Mutating a nanobody against flagellar assembly protein H

The binder covers a mostly helical surface on flagellar assembly protein H from Lachnospiraceae, together with a short loop that follows one of the helices. Nonpolar side chains, charged side chains and exposed backbone all lie within its reach. The binder is a nanobody of 116 residues whose binding loops are called CDR1, CDR2 and CDR3. Every structure here is modelled, and every effect on binding is predicted from those models, not measured.

Target sequence: MTLLQRDRENIELGREEGREEGFQEGRQIGIKMALDIIRLHLDGKEAQEIADQLGLEADFVNQVLEDYAGLPG

Starting nanobody: EVKLVESGGGLVQPGGSLRLSCAASGSTDNIYIMGWYRQTPGKQRDLVADINLLGKANYGDSVKGRFTISRDNTKNTVYLQMNSLKPEDTAVYYCYGRDMYGTLYWGQGTQVTVSS

Predicted structure:
């Protein structure tokens, strides 16, 4: 294995690890965002205001609030 | 409660590059937007770039294509790569953050000077 081939393999391994870490980070961020959206909603904020304040897309905020309203309770 | 510390400013020739960093400490879990504004003497602060938790960036018109903002959520740090710098980019660059309640936090500013 040449030095160049070893460097390529190390780059590919680093990309794969970064991809998995990015997926897990994205999932944790998504959960946090959903909980924060619900918290702001319970504080009385409307969906568009929440989206603007958090810098999030209104569709994402609306989806979270629709799912929340569907919870048994 | 949230502290923002900028670094990376300095003097550079036209056409050069600089990279700014801004690290947030304190109650950072609630910081949804981070970015930079810049200010020249006698003018209001102008948006340079900001970025949300998902990595969606916004840029001011004068820096599009030359500046790149990125964010490392594990380090609570935002970076601004500034390429193809012009004398018009000379300003104090202020890091800012906005939390989930709308509260704004500002850094102390770092000088960027683009001069021959």
């Amino acid at each position: 294995m040449t030095l160049l081939q070893r460097d390529r393999e190390n780059i590919e391994l680093g990309r794969e690890e970064g991809r998995e870490e990015g997926f897990q980070e994205g999932r944790q961020i998504g959960i946090k965002m959903a909980l924060d959206i619900i918290r702001l909603h319970l504080d009385g904020k409307e969906a568009q205001e929440i989206a603007d304040q958090l810098g999030l897309e209104a569709d994402f905020v609306n989806q979270v609030l629709e799912d929340y309203a569907g919870l048994p309770g | 409660e949230v502290k923002l510390v900028e670094s990376g400013g300095g003097l550079v020739q036209p056409g050069g590059s600089l990279r700014l960093s801004c690290a947030a400490s304190g109650s950072t879990d609630n910081i949804y937007i981070m970015g930079w504004y810049r200010q020249t003497p006698g003018k209001q602060r102008d948006l340079v770039a900001d970025i949300n938790l998902l990595g969606k960036a916004n840029y001011g018109d004068s820096v599009k294509g030359r500046f790149t903002i990125s964010r490392d959520n594990t380090k609570n740090t935002v970076y601004l790569q500034m390429n193809s710098l012009k004398p018009e980019d000379t300003a104090v660059y202020y890091c800012y953050g906005r939390d989930m309640y709308g509260t704004l936090y500002w850094g102390q500013g770092t000088q960027v000077t683009v001069s021959s």

Numbering runs sequentially along each chain, without an antibody scheme. Each round mutates the parent, the best nanobody so far, and residues belong to the binder unless marked as the target's.

Round 1 changes leucine 53 to asparagine in CDR2. The mutant is expected to bind far less avidly than the parent. Leu53 rests against target Met33, whereas the mutant has no reliable pose. Asparagine is similar in size but polar, and is probably a poor partner for the greasy methionine side chain. The starting design remains the parent.

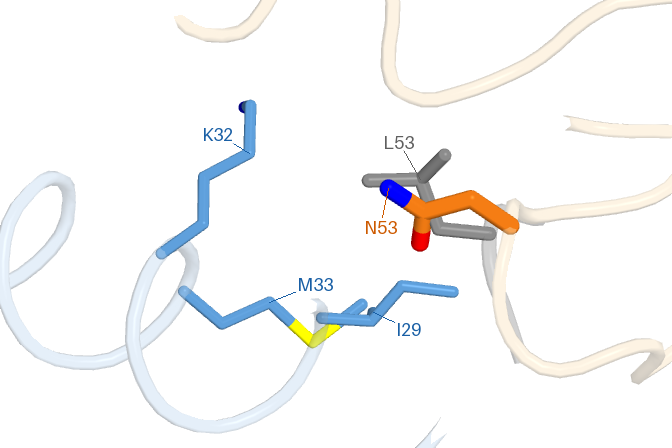
Leucine 53 (old side chain, gray) to asparagine (new, orange), overlaid on the parent's pose, with target Ile29, Lys32 and Met33 (blue). Each close-up shows one of several predicted models, with close polar atoms joined by dashes; only those that persist from model to model count as bonds in the text.

Round 2 takes glycine 102 to asparagine in CDR3. The prediction classes it as affinity-reducing. Both residues only graze target Gln53, so the contacts do not explain the loss. Glycine stays.

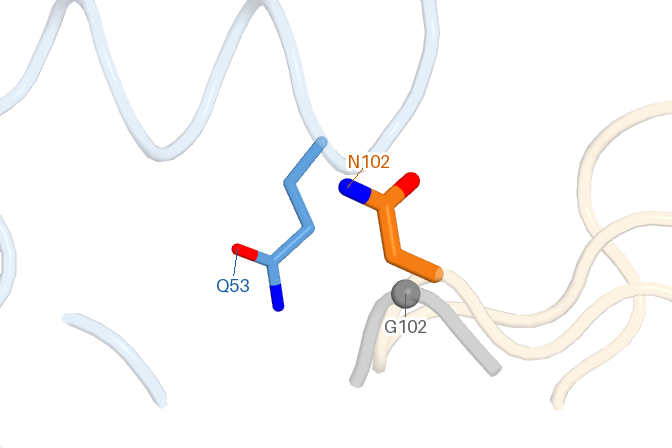
Glycine 102 to asparagine, with target Gln53.

Round 3 combines tyrosine 32 to leucine in CDR1 with methionine 100 to isoleucine in CDR3. Predicted affinity goes down sharply. Tyr32 lies against target Met33, Asp36 and Leu54 and hydrogen-bonds to that aspartate. Met100 touches target Asp36 and Leu40, and its backbone bonds to target Gln53. The double mutant cannot be placed with confidence and is dropped, with neither mutation singled out.

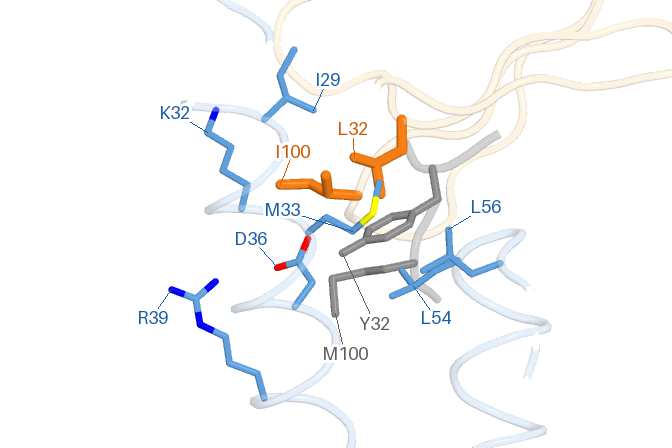
Tyrosine 32 to leucine and methionine 100 to isoleucine, with target Met33, Asp36, Arg39 and Leu54.

Round 4 pairs leucine 53 to isoleucine with glycine 102 to arginine. Relative to the parent, the modelled interaction is stronger. Ile53 keeps the contact with target Met33 and adds target Ile29, while Arg102 settles against target Gln53, which glycine hardly reached.

Contacts shift elsewhere too. The backbone hydrogen bond to target Lys32 passes from Asp29 to Thr28, Asn30 bonds to the backbone of target Ile29, and Tyr32 reaches target Leu56. Tyr101 leaves target Leu40. This round alone cannot divide the credit, and both mutations pass into the new parent.

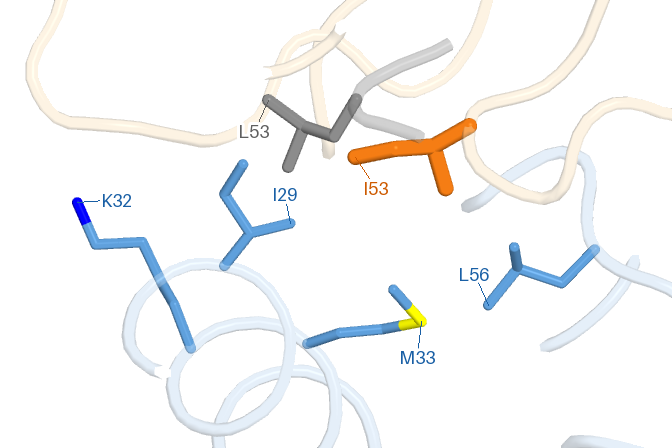
Leucine 53 to isoleucine, with target Ile29, Lys32, Met33 and Leu56.

Round 5 returns arginine 102 to glycine. The mutant is predicted to bind less avidly than the parent. Contact with target Gln53 fades, and the recent gains at Thr28, Asn30 and Tyr32 vanish, although Asn73 now meets target Ile29 and Tyr101 regains target Leu40. Since Ile53 is still present, this isolates a contribution from arginine, perhaps through how the whole nanobody sits. Arg102 is kept.

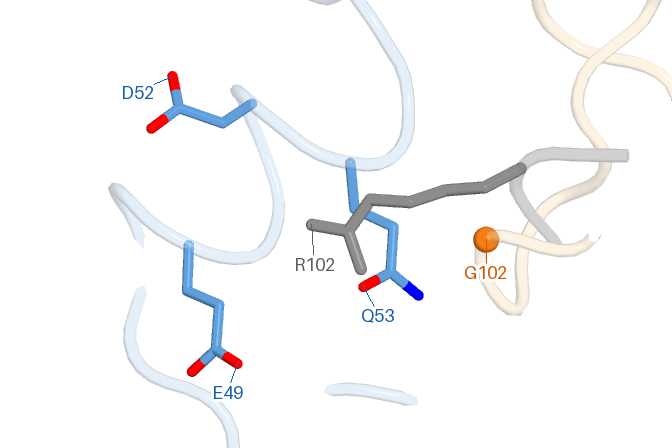
Arginine 102 to glycine, with target Glu49, Asp52 and Gln53.

Round 6 changes leucine 54 to tyrosine in CDR2. Its computed classification is strongly affinity-reducing. The binder's Leu54 nestles among target Met33, Leu56 and Phe60, and with tyrosine no dependable pose emerges. A longer, rigid side chain ending in a hydroxyl probably fits this nonpolar cluster badly. Leucine stays.

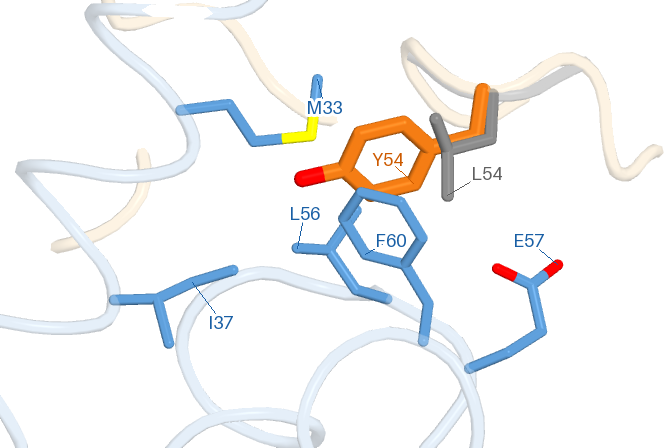
Leucine 54 to tyrosine, overlaid on the parent's pose, with target Met33, Leu56 and Phe60.

Round 7 makes two CDR3 mutations, arginine 98 to glycine and methionine 100 to valine. Predicted affinity falls steeply. Arg98 hydrogen-bonds to the backbone of target Asp52 and Gln53, and Met100 lies along target Asp36 and Leu40. Glycine removes the side-chain donors and valine shortens the reach. Either could matter, but the mutant's placement is too uncertain to say, and neither is kept.

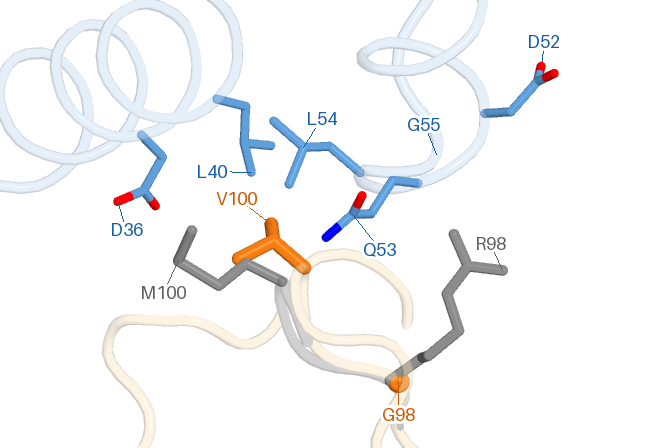
Arginine 98 to glycine and methionine 100 to valine, overlaid on the parent's pose, with target Asp36, Leu40, Asp52 and Gln53.

Round 8 joins asparagine 30 to glutamine in CDR1 with lysine 56 to glutamate in CDR2. Together they make the predicted interaction far weaker than the parent's. Asn30 bonds to the backbone of target Ile29 and Lys56 lies against target Glu57; the mutant has no trustworthy pose. Glutamate may repel that acidic neighbour, and the longer glutamine may overshoot the backbone bond, but the effects are not separated. The parent stands.

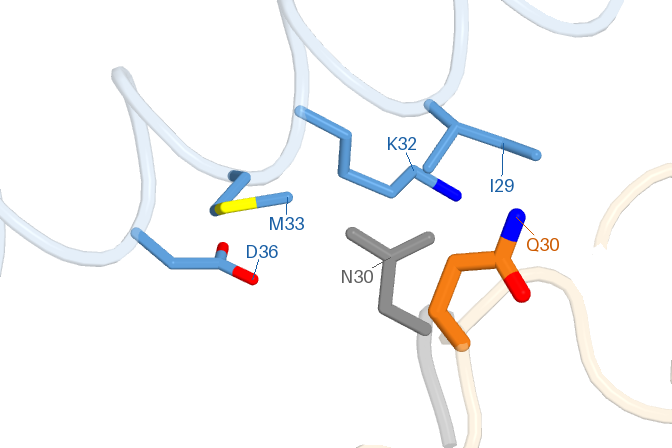
Asparagine 30 to glutamine, overlaid on the parent's pose, with target Ile29, Lys32, Met33 and Asp36.

Round 9 takes arginine 102 to threonine. The mutant is expected to bind less avidly than the parent. Threonine still contacts target Gln53, yet the gains at Thr28, Asn30 and Tyr32 disappear again, and the Asp29 bond to target Lys32 returns. Touching the glutamine is apparently not enough. Arginine stays, its length or its charge near the target's acidic residues being a possible advantage.

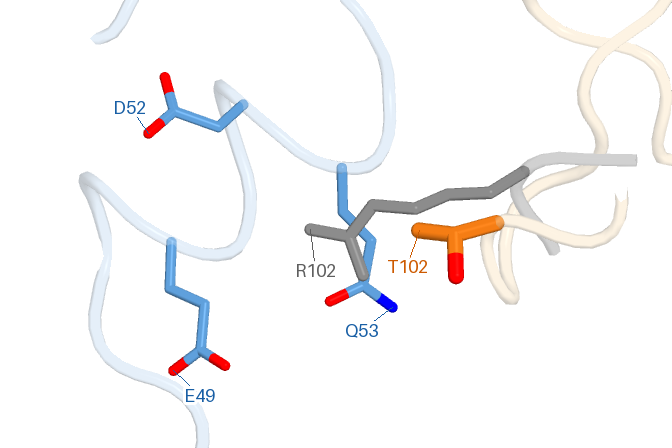
Arginine 102 to threonine, with target Glu49, Asp52 and Gln53.

Round 10 combines tyrosine 32 to alanine with arginine 102 to leucine. The pair is predicted to be severely affinity-reducing. Alanine lacks the ring that spans target Met33, Asp36, Leu54 and Leu56, and leucine replaces a charged partner of target Gln53 with a nonpolar one. Both could hurt. No convincing pose is found, and the pair is discarded.

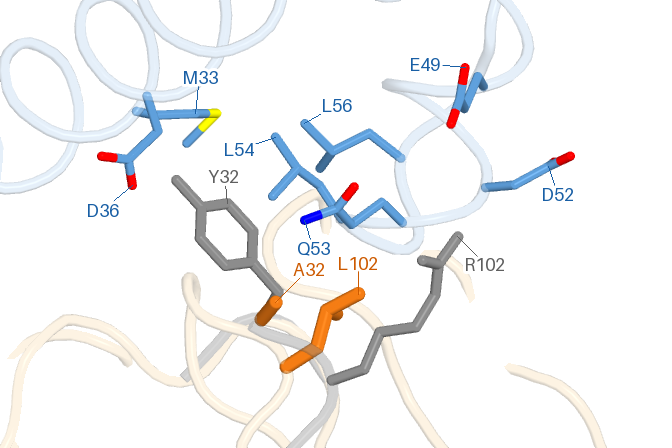
Tyrosine 32 to alanine and arginine 102 to leucine, overlaid on the parent's pose, with target Met33, Asp36, Gln53 and Leu54.

Round 11 changes isoleucine 53 to tryptophan. Predicted affinity drops a long way. Tryptophan retains target Ile29 and Met33 and even adds target Leu56, but the binder's Lys56 loses contact with target Glu57. The bulky ring may displace CDR2, so touching more of the target need not mean fitting it better. Ile53 remains.

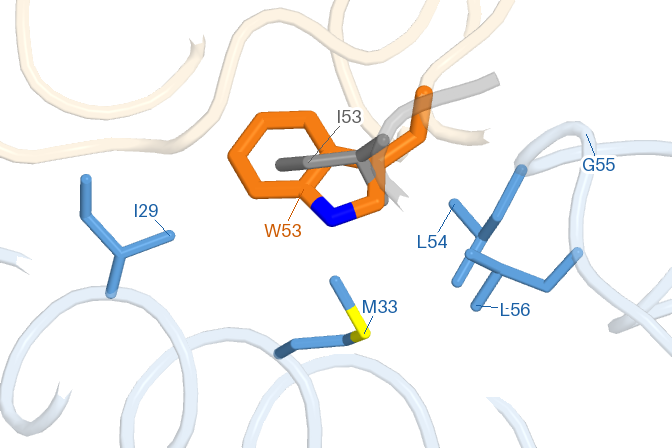
Isoleucine 53 to tryptophan, with target Ile29, Met33 and Leu56.

Round 12 tests tyrosine 32 to leucine alone. Relative to the parent, the computed interaction is much weaker. Leucine is hydrophobic, but it offers neither the broad ring against target Met33, Leu54 and Leu56 nor a hydroxyl for target Asp36. The mutant's pose is unresolved, so it is unclear which matters more. This mutation could by itself account for round 3, and tyrosine is retained.

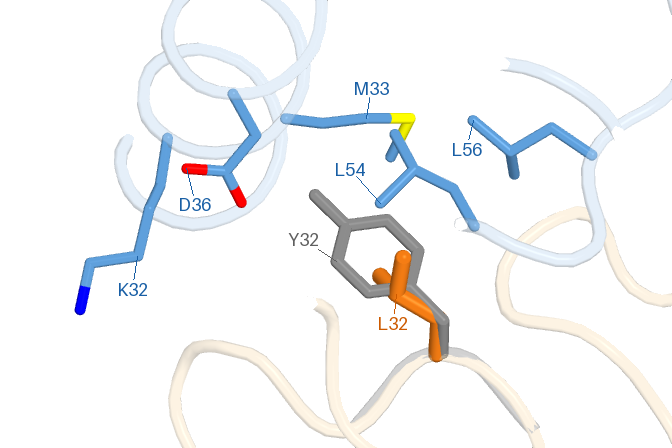
Tyrosine 32 to leucine, overlaid on the parent's pose, with target Met33, Asp36, Leu54 and Leu56.

Round 13 takes methionine 100 to arginine. The mutant is expected to bind more avidly than the parent. Arginine preserves the packing against target Asp36 and the backbone bond to target Gln53, and adds a salt bridge to the aspartate. It gives up target Leu40 and comes close to the like charge of target Arg39, but the salt bridge seems to outweigh both costs. This mutant becomes the parent.

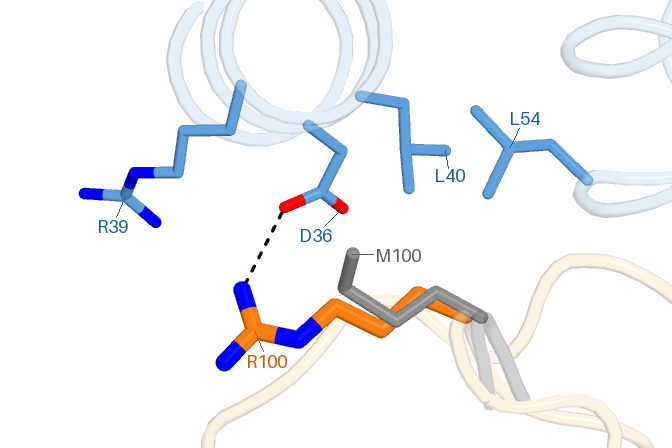
Methionine 100 to arginine, with target Asp36, Arg39, Leu40 and Leu54.

Round 14 changes lysine 56 to glutamine. The prediction classes it as affinity-reducing. Glutamine still lies against target Glu57, but the parent's hydrogen bond from Asn52 to that glutamate is lost. Lysine's positive charge may help hold the glutamate in place, which would also fit round 8. Lys56 stays.

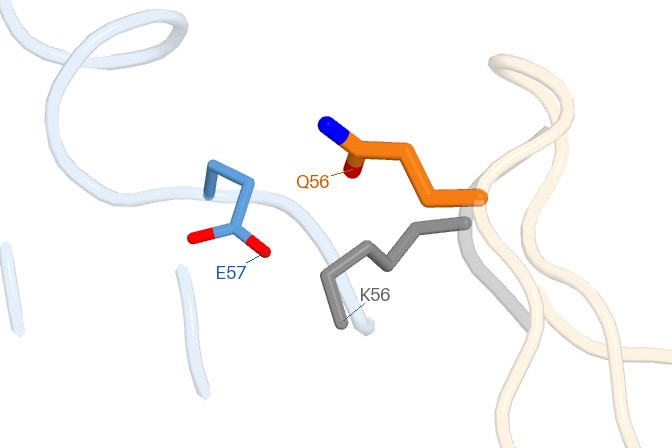
Lysine 56 to glutamine, with target Glu57.

Round 15 pairs asparagine 30 to threonine with arginine 98 to tyrosine. Predicted affinity goes down by a wide margin. In the parent, Asn30 touches target Ile29 and Lys32 and bonds to the former's backbone, while Arg98 bonds to the backbone of target Asp52 and Gln53. Arginine suits carbonyls exposed near a helix end, a job tyrosine is unlikely to reproduce, though threonine may share the blame. The mutant lacks a reliable pose and is set aside.

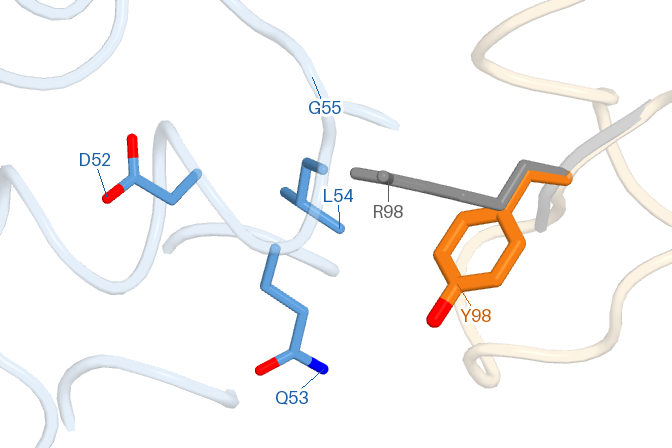
Arginine 98 to tyrosine, overlaid on the parent's pose, with target Asp52, Gln53, Leu54 and Gly55.

Round 16 combines tyrosine 32 to leucine with isoleucine 53 to valine. The modelled interaction becomes far weaker than the parent's. Leu32 holds target Met33 and Leu54 but loses target Leu56 and Asp36, hydrogen bond included. Val53 keeps target Ile29 and Met33. Elsewhere, Asn30 lets go of target Ile29, Asn73 meets it, and the bond to target Lys32 slips from Thr28 back to Asp29. Given round 12, losing tyrosine is the likelier cause. Neither mutation is kept.

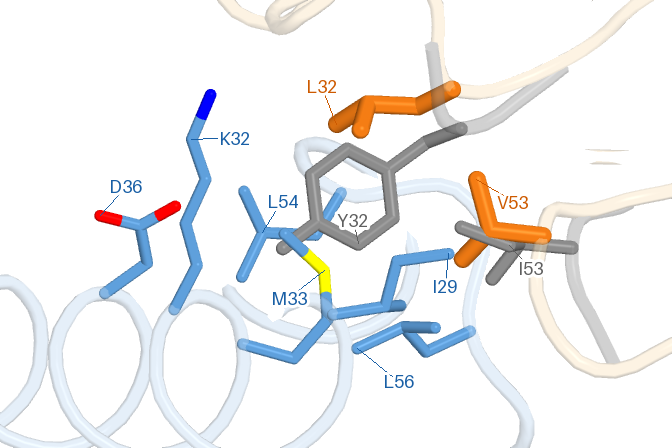
Tyrosine 32 to leucine and isoleucine 53 to valine, with target Ile29, Met33, Asp36 and Leu54.

Round 17 returns isoleucine 53 to leucine. The mutant is predicted to bind about as well as the parent. Both isomers rest on target Ile29 and Met33, suggesting that size and nonpolar character matter more here than branching. With round 5, this points to Arg102 as the main source of the gain in round 4. The parent keeps Ile53.

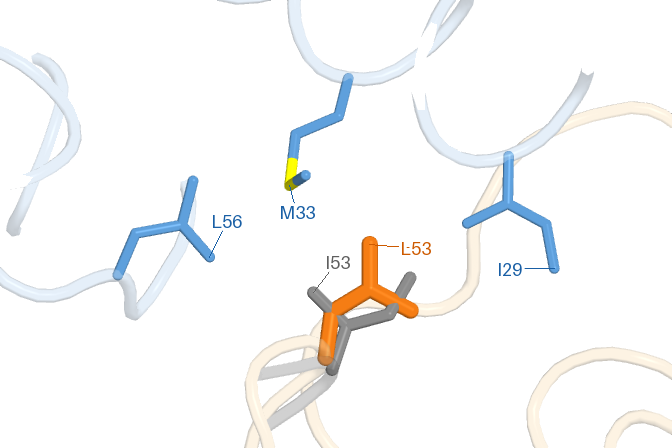
Isoleucine 53 to leucine, with target Ile29, Met33 and Leu56.

Round 18 makes adjacent CDR1 mutations, tyrosine 32 to valine and isoleucine 33 to valine. The computed classification is strongly affinity-reducing. Tyr32 links target Asp36 with the neighbouring hydrophobic patch, and Ile33 covers target Gly55. With both shortened, the nanobody finds no well-defined pose. Loss of the tyrosine is again a plausible cause, although position 33 is not tested alone. The parent is unchanged.

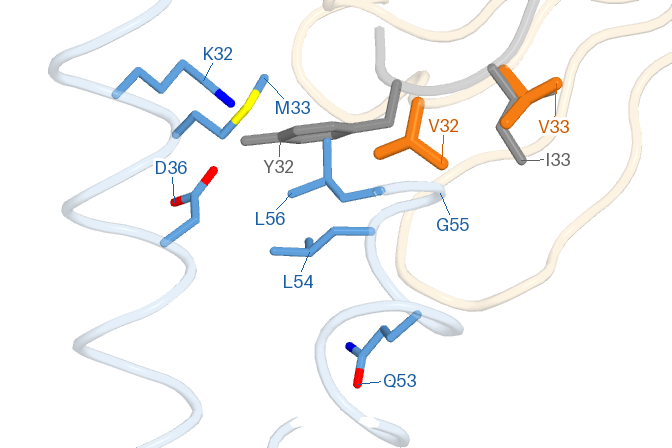
Tyrosine 32 to valine and isoleucine 33 to valine, with target Met33, Asp36, Leu54 and Gly55.

The best design overall comes from round 13 and carries leucine 53 to isoleucine, methionine 100 to arginine and glycine 102 to arginine. It is predicted to bind far better than the starting nanobody, and its interface is modelled with confidence.

Final nanobody: EVKLVESGGGLVQPGGSLRLSCAASGSTDNIYIMGWYRQTPGKQRDLVADINILGKANYGDSVKGRFTISRDNTKNTVYLQMNSLKPEDTAVYYCYGRDRYRTLYWGQGTQVTVSS

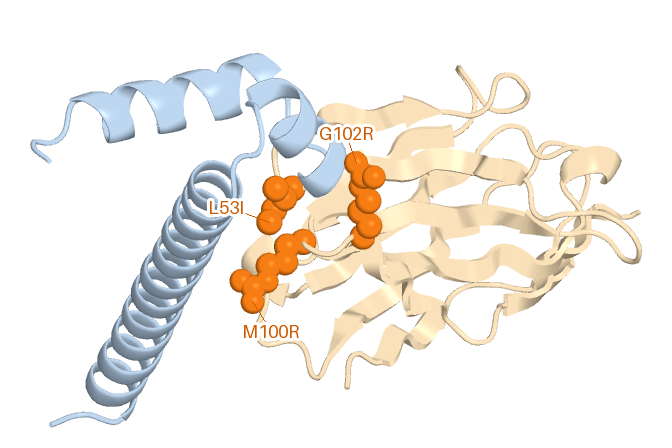
The whole final complex, with the target pale blue, the binder pale orange and the side chains that differ from the start as orange spheres.

The predictions favor a binder that fits closely around target Met33. That means tyrosine at position 32, covering the hydrophobic patch while bonding to target Asp36, isoleucine or leucine at 53, and leucine at 54. Around this core they favor positive side chains: Arg100 for target Asp36, Lys56 for target Glu57 and Arg102 along target Gln53. Arg98 and Asn30 bond to the target's backbone and look worth keeping, although each is mutated only alongside another residue. The changes to avoid are a smaller aliphatic residue at 32, a polar or very bulky one at 53, tyrosine at 54, and loss of the positive side chain at 56 or 102.